# Editing an Antibody Fv Against a Bacteroides DUF3876 Protein

The target is a DUF3876 domain-containing protein from Bacteroides, and the sequence used here may represent just one domain of it.

Target: MKANRRFPVRNICGSWKSNLHSPPVQVFHDGRNFCLAIIYHPDTVIVNKIQQTGRGVSVDLFGEILLGYDEEKDILYLSTEGEYVRTDEL

The binder is an antibody Fv made of a heavy variable domain (VH) and a light variable domain (VL).

Starting design: VH: QVHLQQSGAELLRPGTSVKMSCKASGYTFTNATDGWTKQRPGHGLEWIGDINFFFDFANYNEKFKGKATLTADKSSSTAYMQFSSLTSEDSAIYYCARIRYSLSTGRIFEYWGQGTSVTVSS VL: DIILTQDELSNPVTSGESVSISCRSSKSLLHYNGKNLLNWFLQRPGQSPQLLIYLASNRFSGVSDRFSGSGSGTDFTLEISRVKAEDVGVYYCQQSLSLPPTFGGGTKLEIK

In silico complex, binder last:
């Protein structure tokens, strides 16, 4: 597995579905910050800012969640949820 | 089914450090998280922190930042916890646990090691 | 930090009876997904804790159906039917909603 912990966050913008039954996520820029949205249900979406620190790319969702990205395979990783593949259909 | 085997009891002097281990066997998943708890008589259970083997990334209870250092060795399926600057308040039983950790459940401590007794004496 | 409060049982329990153990949380444990993030453990004398119930009401693998969990929000109950000698120990609740995860102070079960 070749997931980088440091990468340009713009490269992970888009919609992502889990291979492991985790809620889908979306990554977007709101004009000021890159954000990650967790979609528990169509009417229950939780959003927070993505942080870029010396420890890598992360988001605070009930504790710090580290993001990884495999650019060659286009796979997003969340430390708690595992692998996500990019999708056009959410 | 996961079995967690912890290192043996430690008798240590104040001001020294200790490094404990927790080796997993049985069914193990590479994206695993192992956590550590402290139990003193009459004080219940306290979460110290946990470490994800895949990302080699630790989260810590603020109370233990600077005190505890968590590391992991994927090749041996072993997690380590090091305590520095030991005092008598560090005398406790320390458990490792395999944690099911997700954005939908939080931390669930599913399988526990047998504990490592640490005694800090003058 | 979320504080979990567990009451003491007033008397040892007679073998074969049922017992209820309470856990109260300083904040609601209801997650955005509609589940209550409260777990129960048993620590038998001289042993490490073992998971009994997760997400308020689900029995963990291999746990006897004599154990059941219920409750929501801030108030939770562990029920133990037909109490046996092997049930002796300390029962802990634990919340997994917030960081740090925290444990209740424990409820000691004794059999007379």
């Amino acid at each position: 597995m070749k997931a980088n912990r440091r990468f340009p966050v713009r490269n992970i913008c888009g919609s992502w579905k889990s291979n492991l039954h985790s809620p889908p996520v979306q990554v977007f820029h709101d004009g000021r910050n890159f954000c990650l949205a967790i979609i528990y249900h169509p009417d229950t979406v939780i959003v927070n800012k993505i942080q870029q620190t010396g420890r890598g790319v992360s988001v605070d969702l009930f504790g710090e969640i580290l993001l990884g990205y495999d650019e060659e395979k286009d796979i997003l990783y969340l430390s708690t949820e595992g692998e996500y593949v990019r999708t056009d259909e959410l | 089914q996961v079995h967690l085997q912890q290192s043996g009891a430690e008798l240590l002097r104040p001001g020294t450090s200790v490094k404990m281990s927790c080796k997993a066997s049985g069914y193990t998943f590479t994206n695993a998280t192992d956590g550590w708890t402290k139990q003193r008589p009459g004080h219940g259970l306290e979460w110290i922190g946990d470490i994800n083997f895949f990302f080699d990334f630790a989260n810590y209870n603020e109370k233990f930042k600077g005190k505890a250092t968590l590391t992991a060795d994927k090749s041996s399926s072993t997690a380590y916890m090091q305590f520095s600057s030991l005092t008598s308040e560090d005398s406790a039983i320390y458990y490792c646990a395999r944690i099911r950790y997700s954005l939908s459940t939080g931390r669930i401590f599913e399988y526990w090691g047998q504990g490592t007794s640490v005694t800090v004496s003058s | 930090d979320i504080i979990l409060t567990q009451d003491e049982l007033s008397n040892p329990v007679t073998s074969g009876e049922s017992v209820s153990i309470s856990c109260r949380s300083s904040k609601s444990l209801l997650h955005y997904n509609g589940k209550n993030l409260l777990n129960w453990f048993l620590q038998r004398p001289g042993q490490s804790p073992q998971l009994l119930i997760y997400l308020a009401s689900n029995r963990f693998s291999g746990v006897s159906d004599r154990f059941s969990g219920s409750g929501s929000g801030t108030d939770f109950t562990l029920e133990i039917s037909r109490v046996k000698a092997e049930d002796v120990g300390v029962y802990y609740c634990q919340q997994s909603l917030s960081l740090p995860p925290t444990f209740g102070g424990g409820t000691k079960l004794e059999i007379k």

The site combines strand residues, including I38, Y40, I46, E64, L66 and E81, with loop residues such as R5, R55, F62, S79 and T80. Binder residues carry the prefix VH or VL, and unprefixed residues belong to the target. Numbering runs sequentially along each chain and follows no antibody convention.

At the outset, CDR-H2 lies against the region around L66 and S79, CDR-H3 reaches I38, T80 and E81, and CDR-L1 covers Y40, I46 and F62. Each mutant is compared with the parent, the best design up to that point. All structures and binding effects are predictions from computer models, with nothing measured.

## Mutant 1: VH G106P

Predicted affinity for the VH G106P variant goes down. Neither glycine nor proline makes a steady target contact at this CDR-H3 position. Elsewhere, VL L99 gains contact with G63, while VL Y32 loses Y40.

Proline restricts a backbone that glycine leaves flexible, and in this parent the restriction may shift the neighboring loops without adding a contact of its own. The parent is retained.

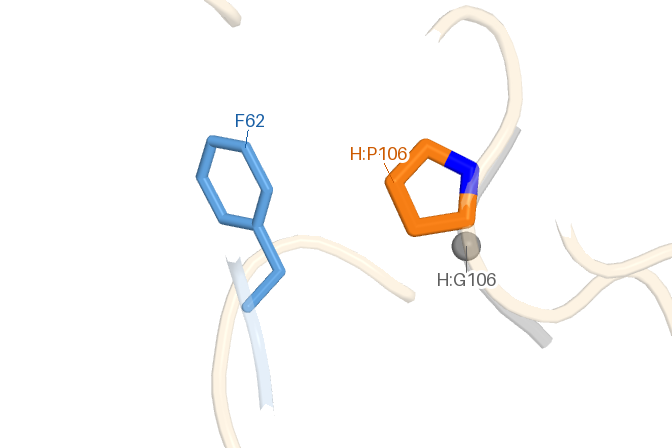
VH G106P near target F62, with the old side chain in gray, the new one in orange and target residues in blue. In every panel, a dashed line is a polar contact in that particular model; some don't hold up in repeat predictions, and the text doesn't count them.

## Mutant 2: VH Y101H

The VH Y101H change is predicted to help binding. Tyrosine at this CDR-H3 position rests against T80, and histidine does the same.

A smaller, more polar ring may sit more comfortably beside the threonine in this parent, but the unchanged contact does not explain the gain. The mutant becomes the parent.

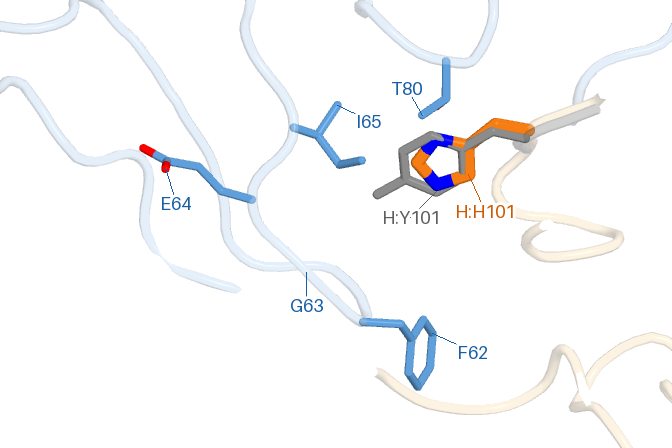
VH Y101H with target F62, G63, E64, I65 and T80.

## Mutant 3: VL N33K

After VL N33K, the binder is expected to bind more loosely. The CDR-L1 asparagine only grazes Y40, and the lysine makes an equally marginal approach to target H21. Next door, VL Y32 picks up P23 but leaves T44 and I46.

The long, charged side chain finds no firm partner and seems to draw the loop away from its earlier contacts. The edit is discarded.

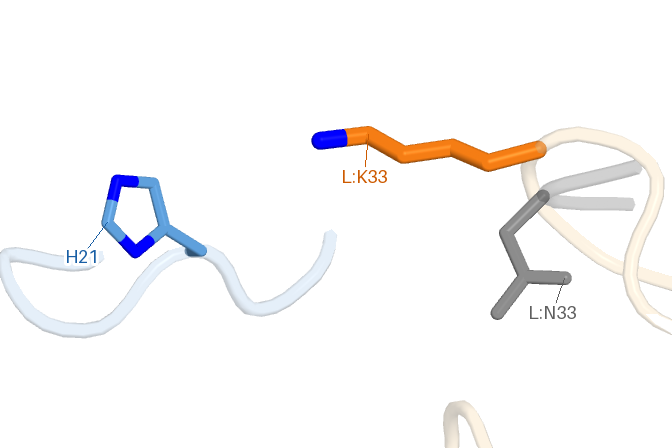
VL N33K near target H21, with the old binder superimposed on the new pose.

## Mutant 4: VL Y32P

Predicted affinity rises with VL Y32P. The CDR-L1 tyrosine spreads over Y40, T44, I46 and F62. Proline keeps the hydrophobic partners I46 and F62, and VL N33 now settles against Y40.

A smaller footprint for one residue need not mean a poorer interface. The compact ring may steady the loop while leaving its neighbor room to reach the target. This edit joins VH Y101H in the parent.

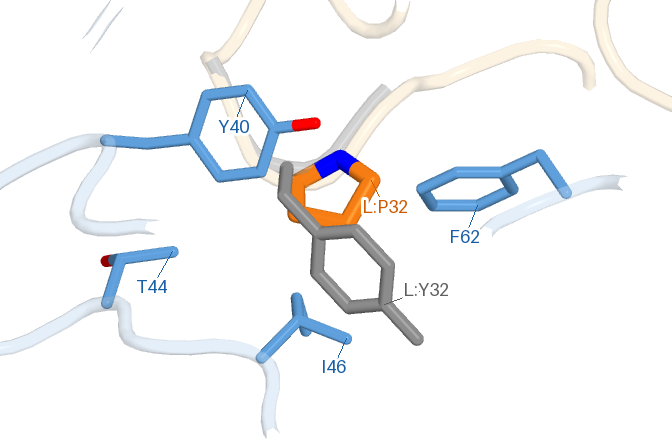
VL Y32P with target Y40, T44, I46 and F62.

## Mutant 5: VH F57M

The VH F57M change is modelled as neutral for binding. In CDR-H2, phenylalanine lies against R55, E64 and L66. Methionine keeps R55 and L66 but gives up E64.

A flexible nonpolar chain can apparently cover the leucine and the aliphatic part of the arginine about as well as a ring can. The parent keeps its phenylalanine.

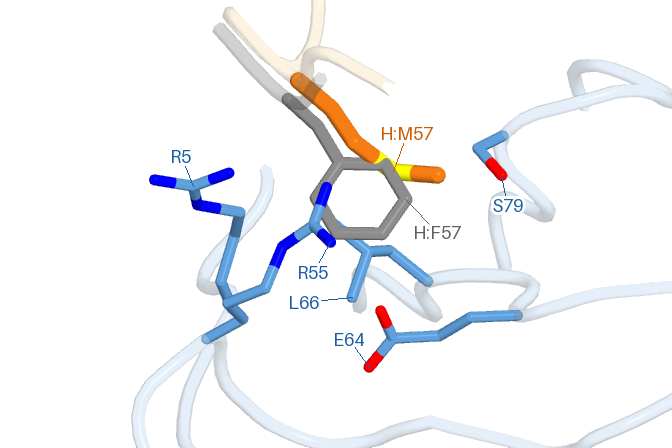
VH F57M with target R5, R55, E64, L66 and S79.

## Mutant 6: VL H31F

After VL H31F, the binder is predicted to bind more tightly. In the parent, this CDR-L1 histidine contacts only Y40, whereas phenylalanine reaches Y40, I46, L61 and F62. VL L37 also meets F62, and hydrogen bonds form from VH N59 to the E64 backbone and from VH R107 to the F62 backbone. In exchange, VH F55 loses L67, and VH L103 loses L61 and I65.

A nonpolar ring plausibly suits this aromatic and aliphatic patch better than a polar imidazole does, though the wider rearrangement may contribute. The edit is carried forward.

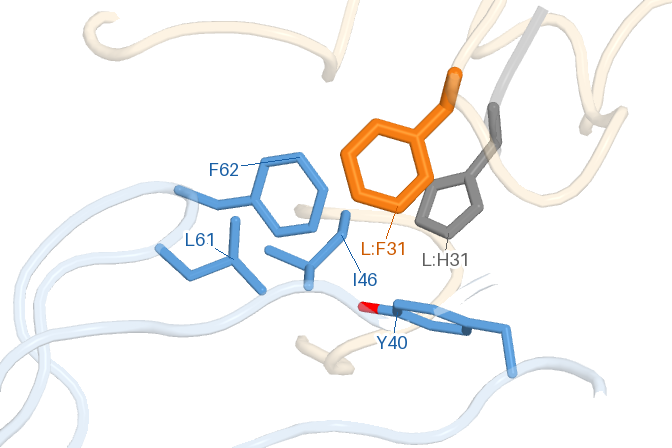
VL H31F with target Y40, I46, L61 and F62.

## Mutant 7: VL L97Y

Predicted affinity for the VL L97Y variant stays about the same. Leucine and tyrosine at this CDR-L3 position both merely brush F62.

The position seems too peripheral for an added aromatic ring to bury useful surface. The parent is unchanged.

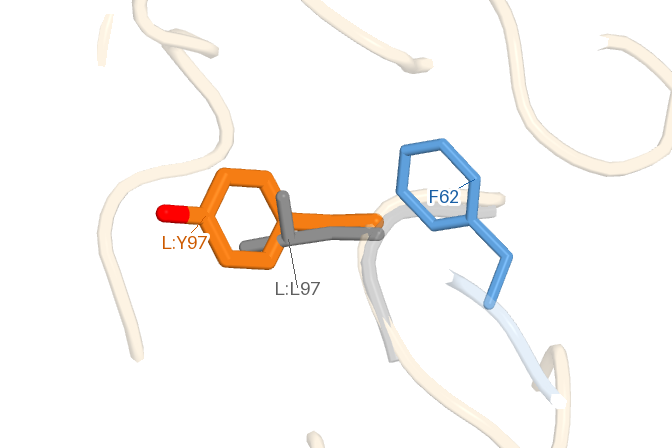
VL L97Y near target F62.

## Mutant 8: VH N52D

The VH N52D change has little computed effect on binding. The CDR-H2 asparagine hydrogen-bonds to the S79 backbone, while aspartate makes only faint contact there. The hydrogen bond from VH N31 to that backbone also disappears.

Aspartate lacks the amide donor of asparagine, which could account for its own lost bond. The steady outcome suggests that these bonds contribute little overall, perhaps because water can replace them. The edit is not kept.

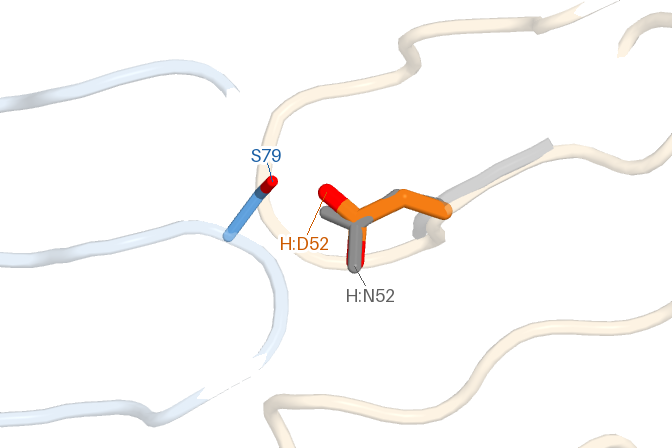
VH N52D beside target S79.

## Mutant 9: VH L103F

After VH L103F, the binder is expected to bind much as before. The CDR-H3 leucine contacts I38 and E81, and its backbone hydrogen-bonds to Y40 and E81. Phenylalanine preserves all of this and extends to P23, V25, Y40, L61, I65 and L78. VH F55 regains L67, but VL F31 loses L61 and VL L99 loses G63.

The largely hydrophobic pocket accepts the bigger ring, yet its extra contacts may be offset by those that VL surrenders. Leucine stays.

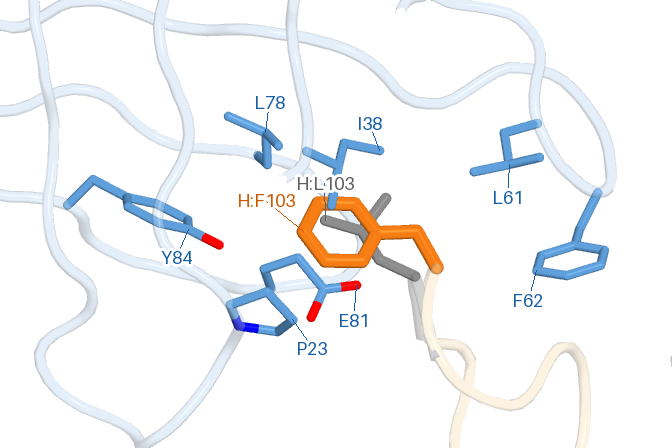
VH L103F with target P23, I38, L61, F62, L78, E81 and Y84.

## Mutant 10: VH F57W

Predicted affinity is essentially unchanged by VH F57W. Tryptophan covers R55, E64 and L66 as phenylalanine does, and adds a hydrogen bond to the E64 backbone. Within the same loop, VH F54 loses Y77, and VH F55 loses its packing against R5 and G68.

The larger indole may gain its bond at the expense of its neighbors. Together with the methionine result, this suggests a position that tolerates varied hydrophobic shapes. The parent stands.

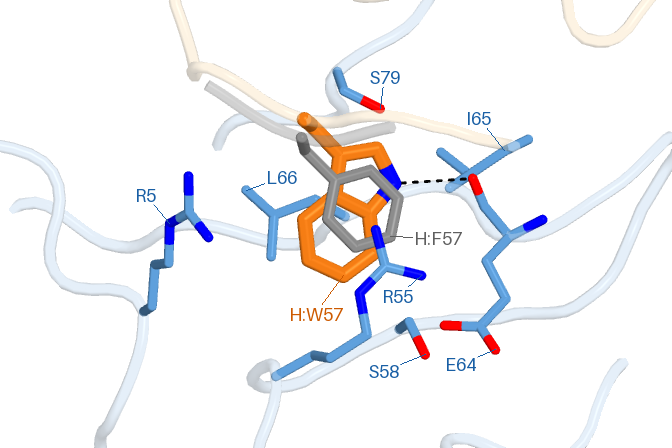
VH F57W with target R5, R55, S58, E64, I65, L66 and S79.

## Mutant 11: VH R107N

The VH R107N change is predicted to hurt binding. The CDR-H3 arginine hydrogen-bonds to the backbone of F62, which asparagine scarcely reaches.

Asparagine can also donate hydrogen bonds, so the likely problem is its shorter length, possibly along with the lost charge. Arginine is retained.

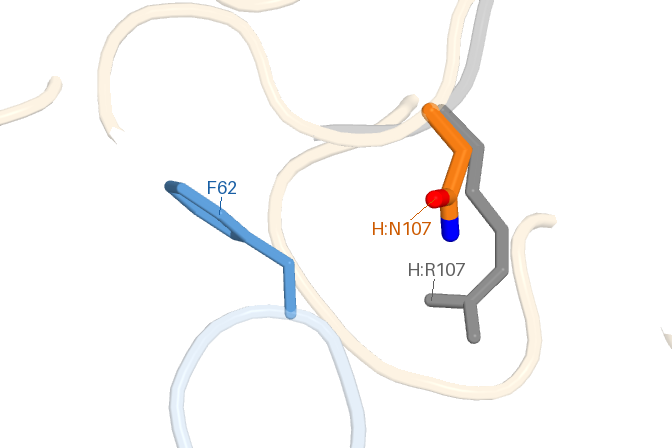
VH R107N near target F62.

## Mutant 12: VH H101Y

After VH H101Y, the modelled binding is about the same. Histidine contacts T80, and the restored tyrosine keeps that contact while also lying against F62 and hydrogen-bonding to its backbone.

This reverses mutant 2 without a matching loss. The parent has since acquired VL H31F/Y32P, and tyrosine's access to F62 in this setting may make up the difference. Any advantage of histidine thus appears to depend on context. It remains in the parent.

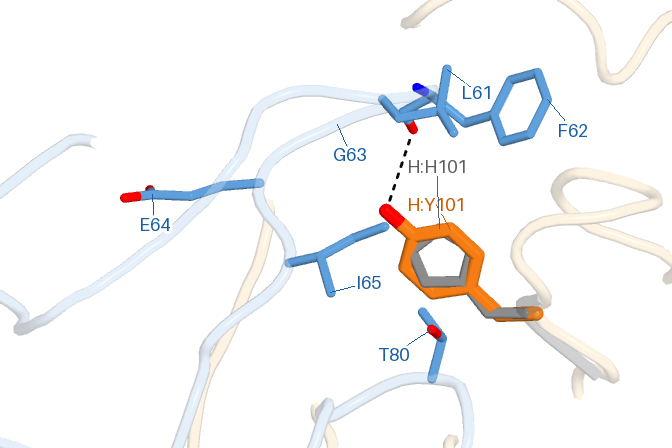
VH H101Y with target L61, F62, G63, E64, I65 and T80.

## Mutant 13: VH L103G

Predicted affinity for the VH L103G variant falls sharply. Glycine preserves the backbone hydrogen bonds to Y40 and E81, but the leucine's packing against I38 and E81 is gone. VH F55 also loses Y77 and VL F31 loses L61, while VH H101 gains a hydrogen bond to the F62 backbone.

Removing the side chain probably leaves a cavity and loosens CDR-H3. Since leucine and phenylalanine fare alike, the pocket seems to need hydrophobic bulk more than one exact shape. The edit is discarded.

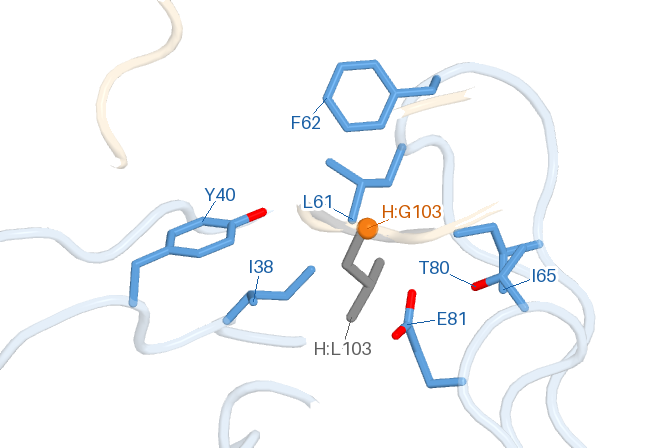
VH L103G with target I38, Y40, L61, F62, I65, T80 and E81.

## Mutant 14: VH F55M

The VH F55M change is computed to be roughly neutral for binding. The CDR-H2 phenylalanine lies against R5, L66, G68, Y77 and S79. Methionine keeps the packing with L66 and S79, as well as the backbone hydrogen bond to R5. The VH D56 backbone gains a bond to R5 and VH N52 nestles against S79, while VH N31 loses its bond to the S79 backbone.

Small adjustments along the loop may compensate for the missing ring. The parent keeps phenylalanine.

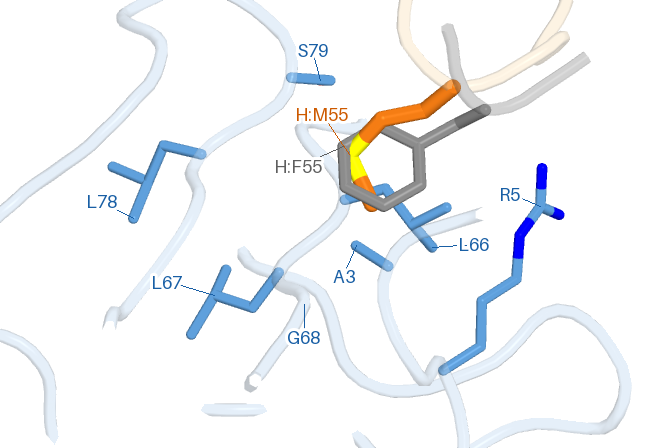
VH F55M with target A3, R5, L66, L67, G68, L78 and S79.

## Mutant 15: VH G106P

After VH G106P, the binder is predicted to bind more tightly. Glycine in this parent hardly meets F62, whereas proline sits against it. VH N59 gains contact with G63 and VH L103 with Y40, although VL F31 loses I46.

The same edit lowered predicted affinity in mutant 1, where proline had no steady partner. The intervening edits seem to have brought this part of CDR-H3 within reach of F62, so that the rigid ring now has a surface to rest on. No single earlier edit can be credited with that shift. The mutant becomes the parent.

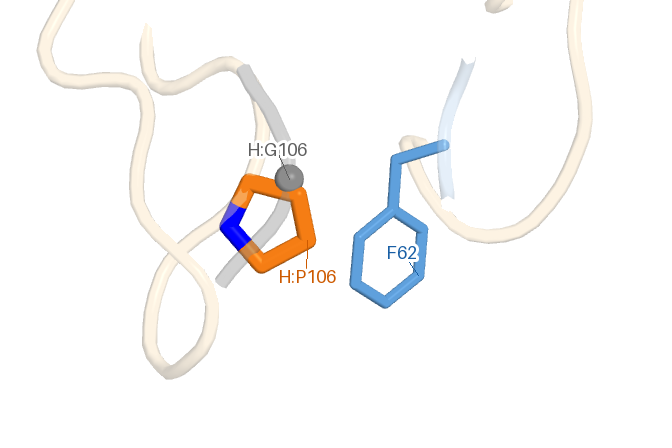
VH G106P beside target F62.

## The resulting design

The best design combines VH Y101H/G106P with VL H31F/Y32P. Its predicted binding is far better than that of the starting Fv, and its interface is modelled with confidence.

Final design: VH: QVHLQQSGAELLRPGTSVKMSCKASGYTFTNATDGWTKQRPGHGLEWIGDINFFFDFANYNEKFKGKATLTADKSSSTAYMQFSSLTSEDSAIYYCARIRHSLSTPRIFEYWGQGTSVTVSS VL: DIILTQDELSNPVTSGESVSISCRSSKSLLFPNGKNLLNWFLQRPGQSPQLLIYLASNRFSGVSDRFSGSGSGTDFTLEISRVKAEDVGVYYCQQSLSLPPTFGGGTKLEIK

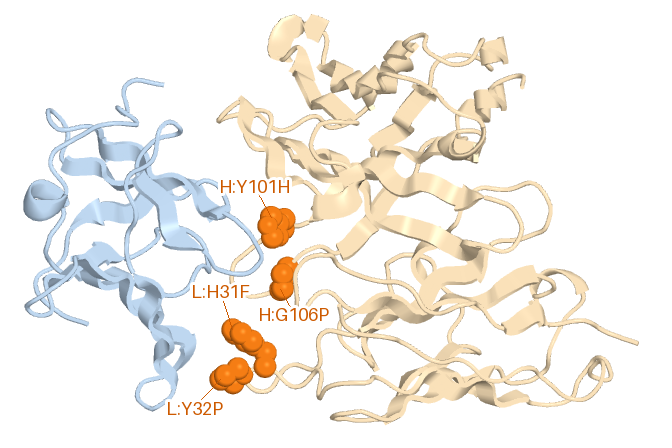
The whole final complex, with the target in pale blue, the binder in pale orange and side chains that differ from the start as orange spheres.

## What this target wants from a binder

The predictions favor a substantial hydrophobic side chain at VH 103, leucine or phenylalanine, filling the pocket by I38 while its backbone bonds to Y40 and E81. They also favor nonpolar rings over the patch formed by Y40, I46 and F62: phenylalanine at VL 31, proline at VL 32, and proline at VH 106 when it can reach F62. At VH 107, they favor arginine, a donor long enough to meet the F62 backbone.

The region around L66 appears more permissive, accepting phenylalanine or methionine at VH 55 and either of these or tryptophan at VH 57. Histidine at VH 101 serves against T80, with tyrosine comparable once the VL edits are present.

The models argue against emptying the VH 103 pocket, shortening VH 107 to asparagine, placing lysine at VL 33, or introducing proline at VH 106 where it has no partner. Extra bulk at VH 57, VH 103 or VL 97 brings no predicted gain, so a new contact is best judged together with what the neighboring residues give up.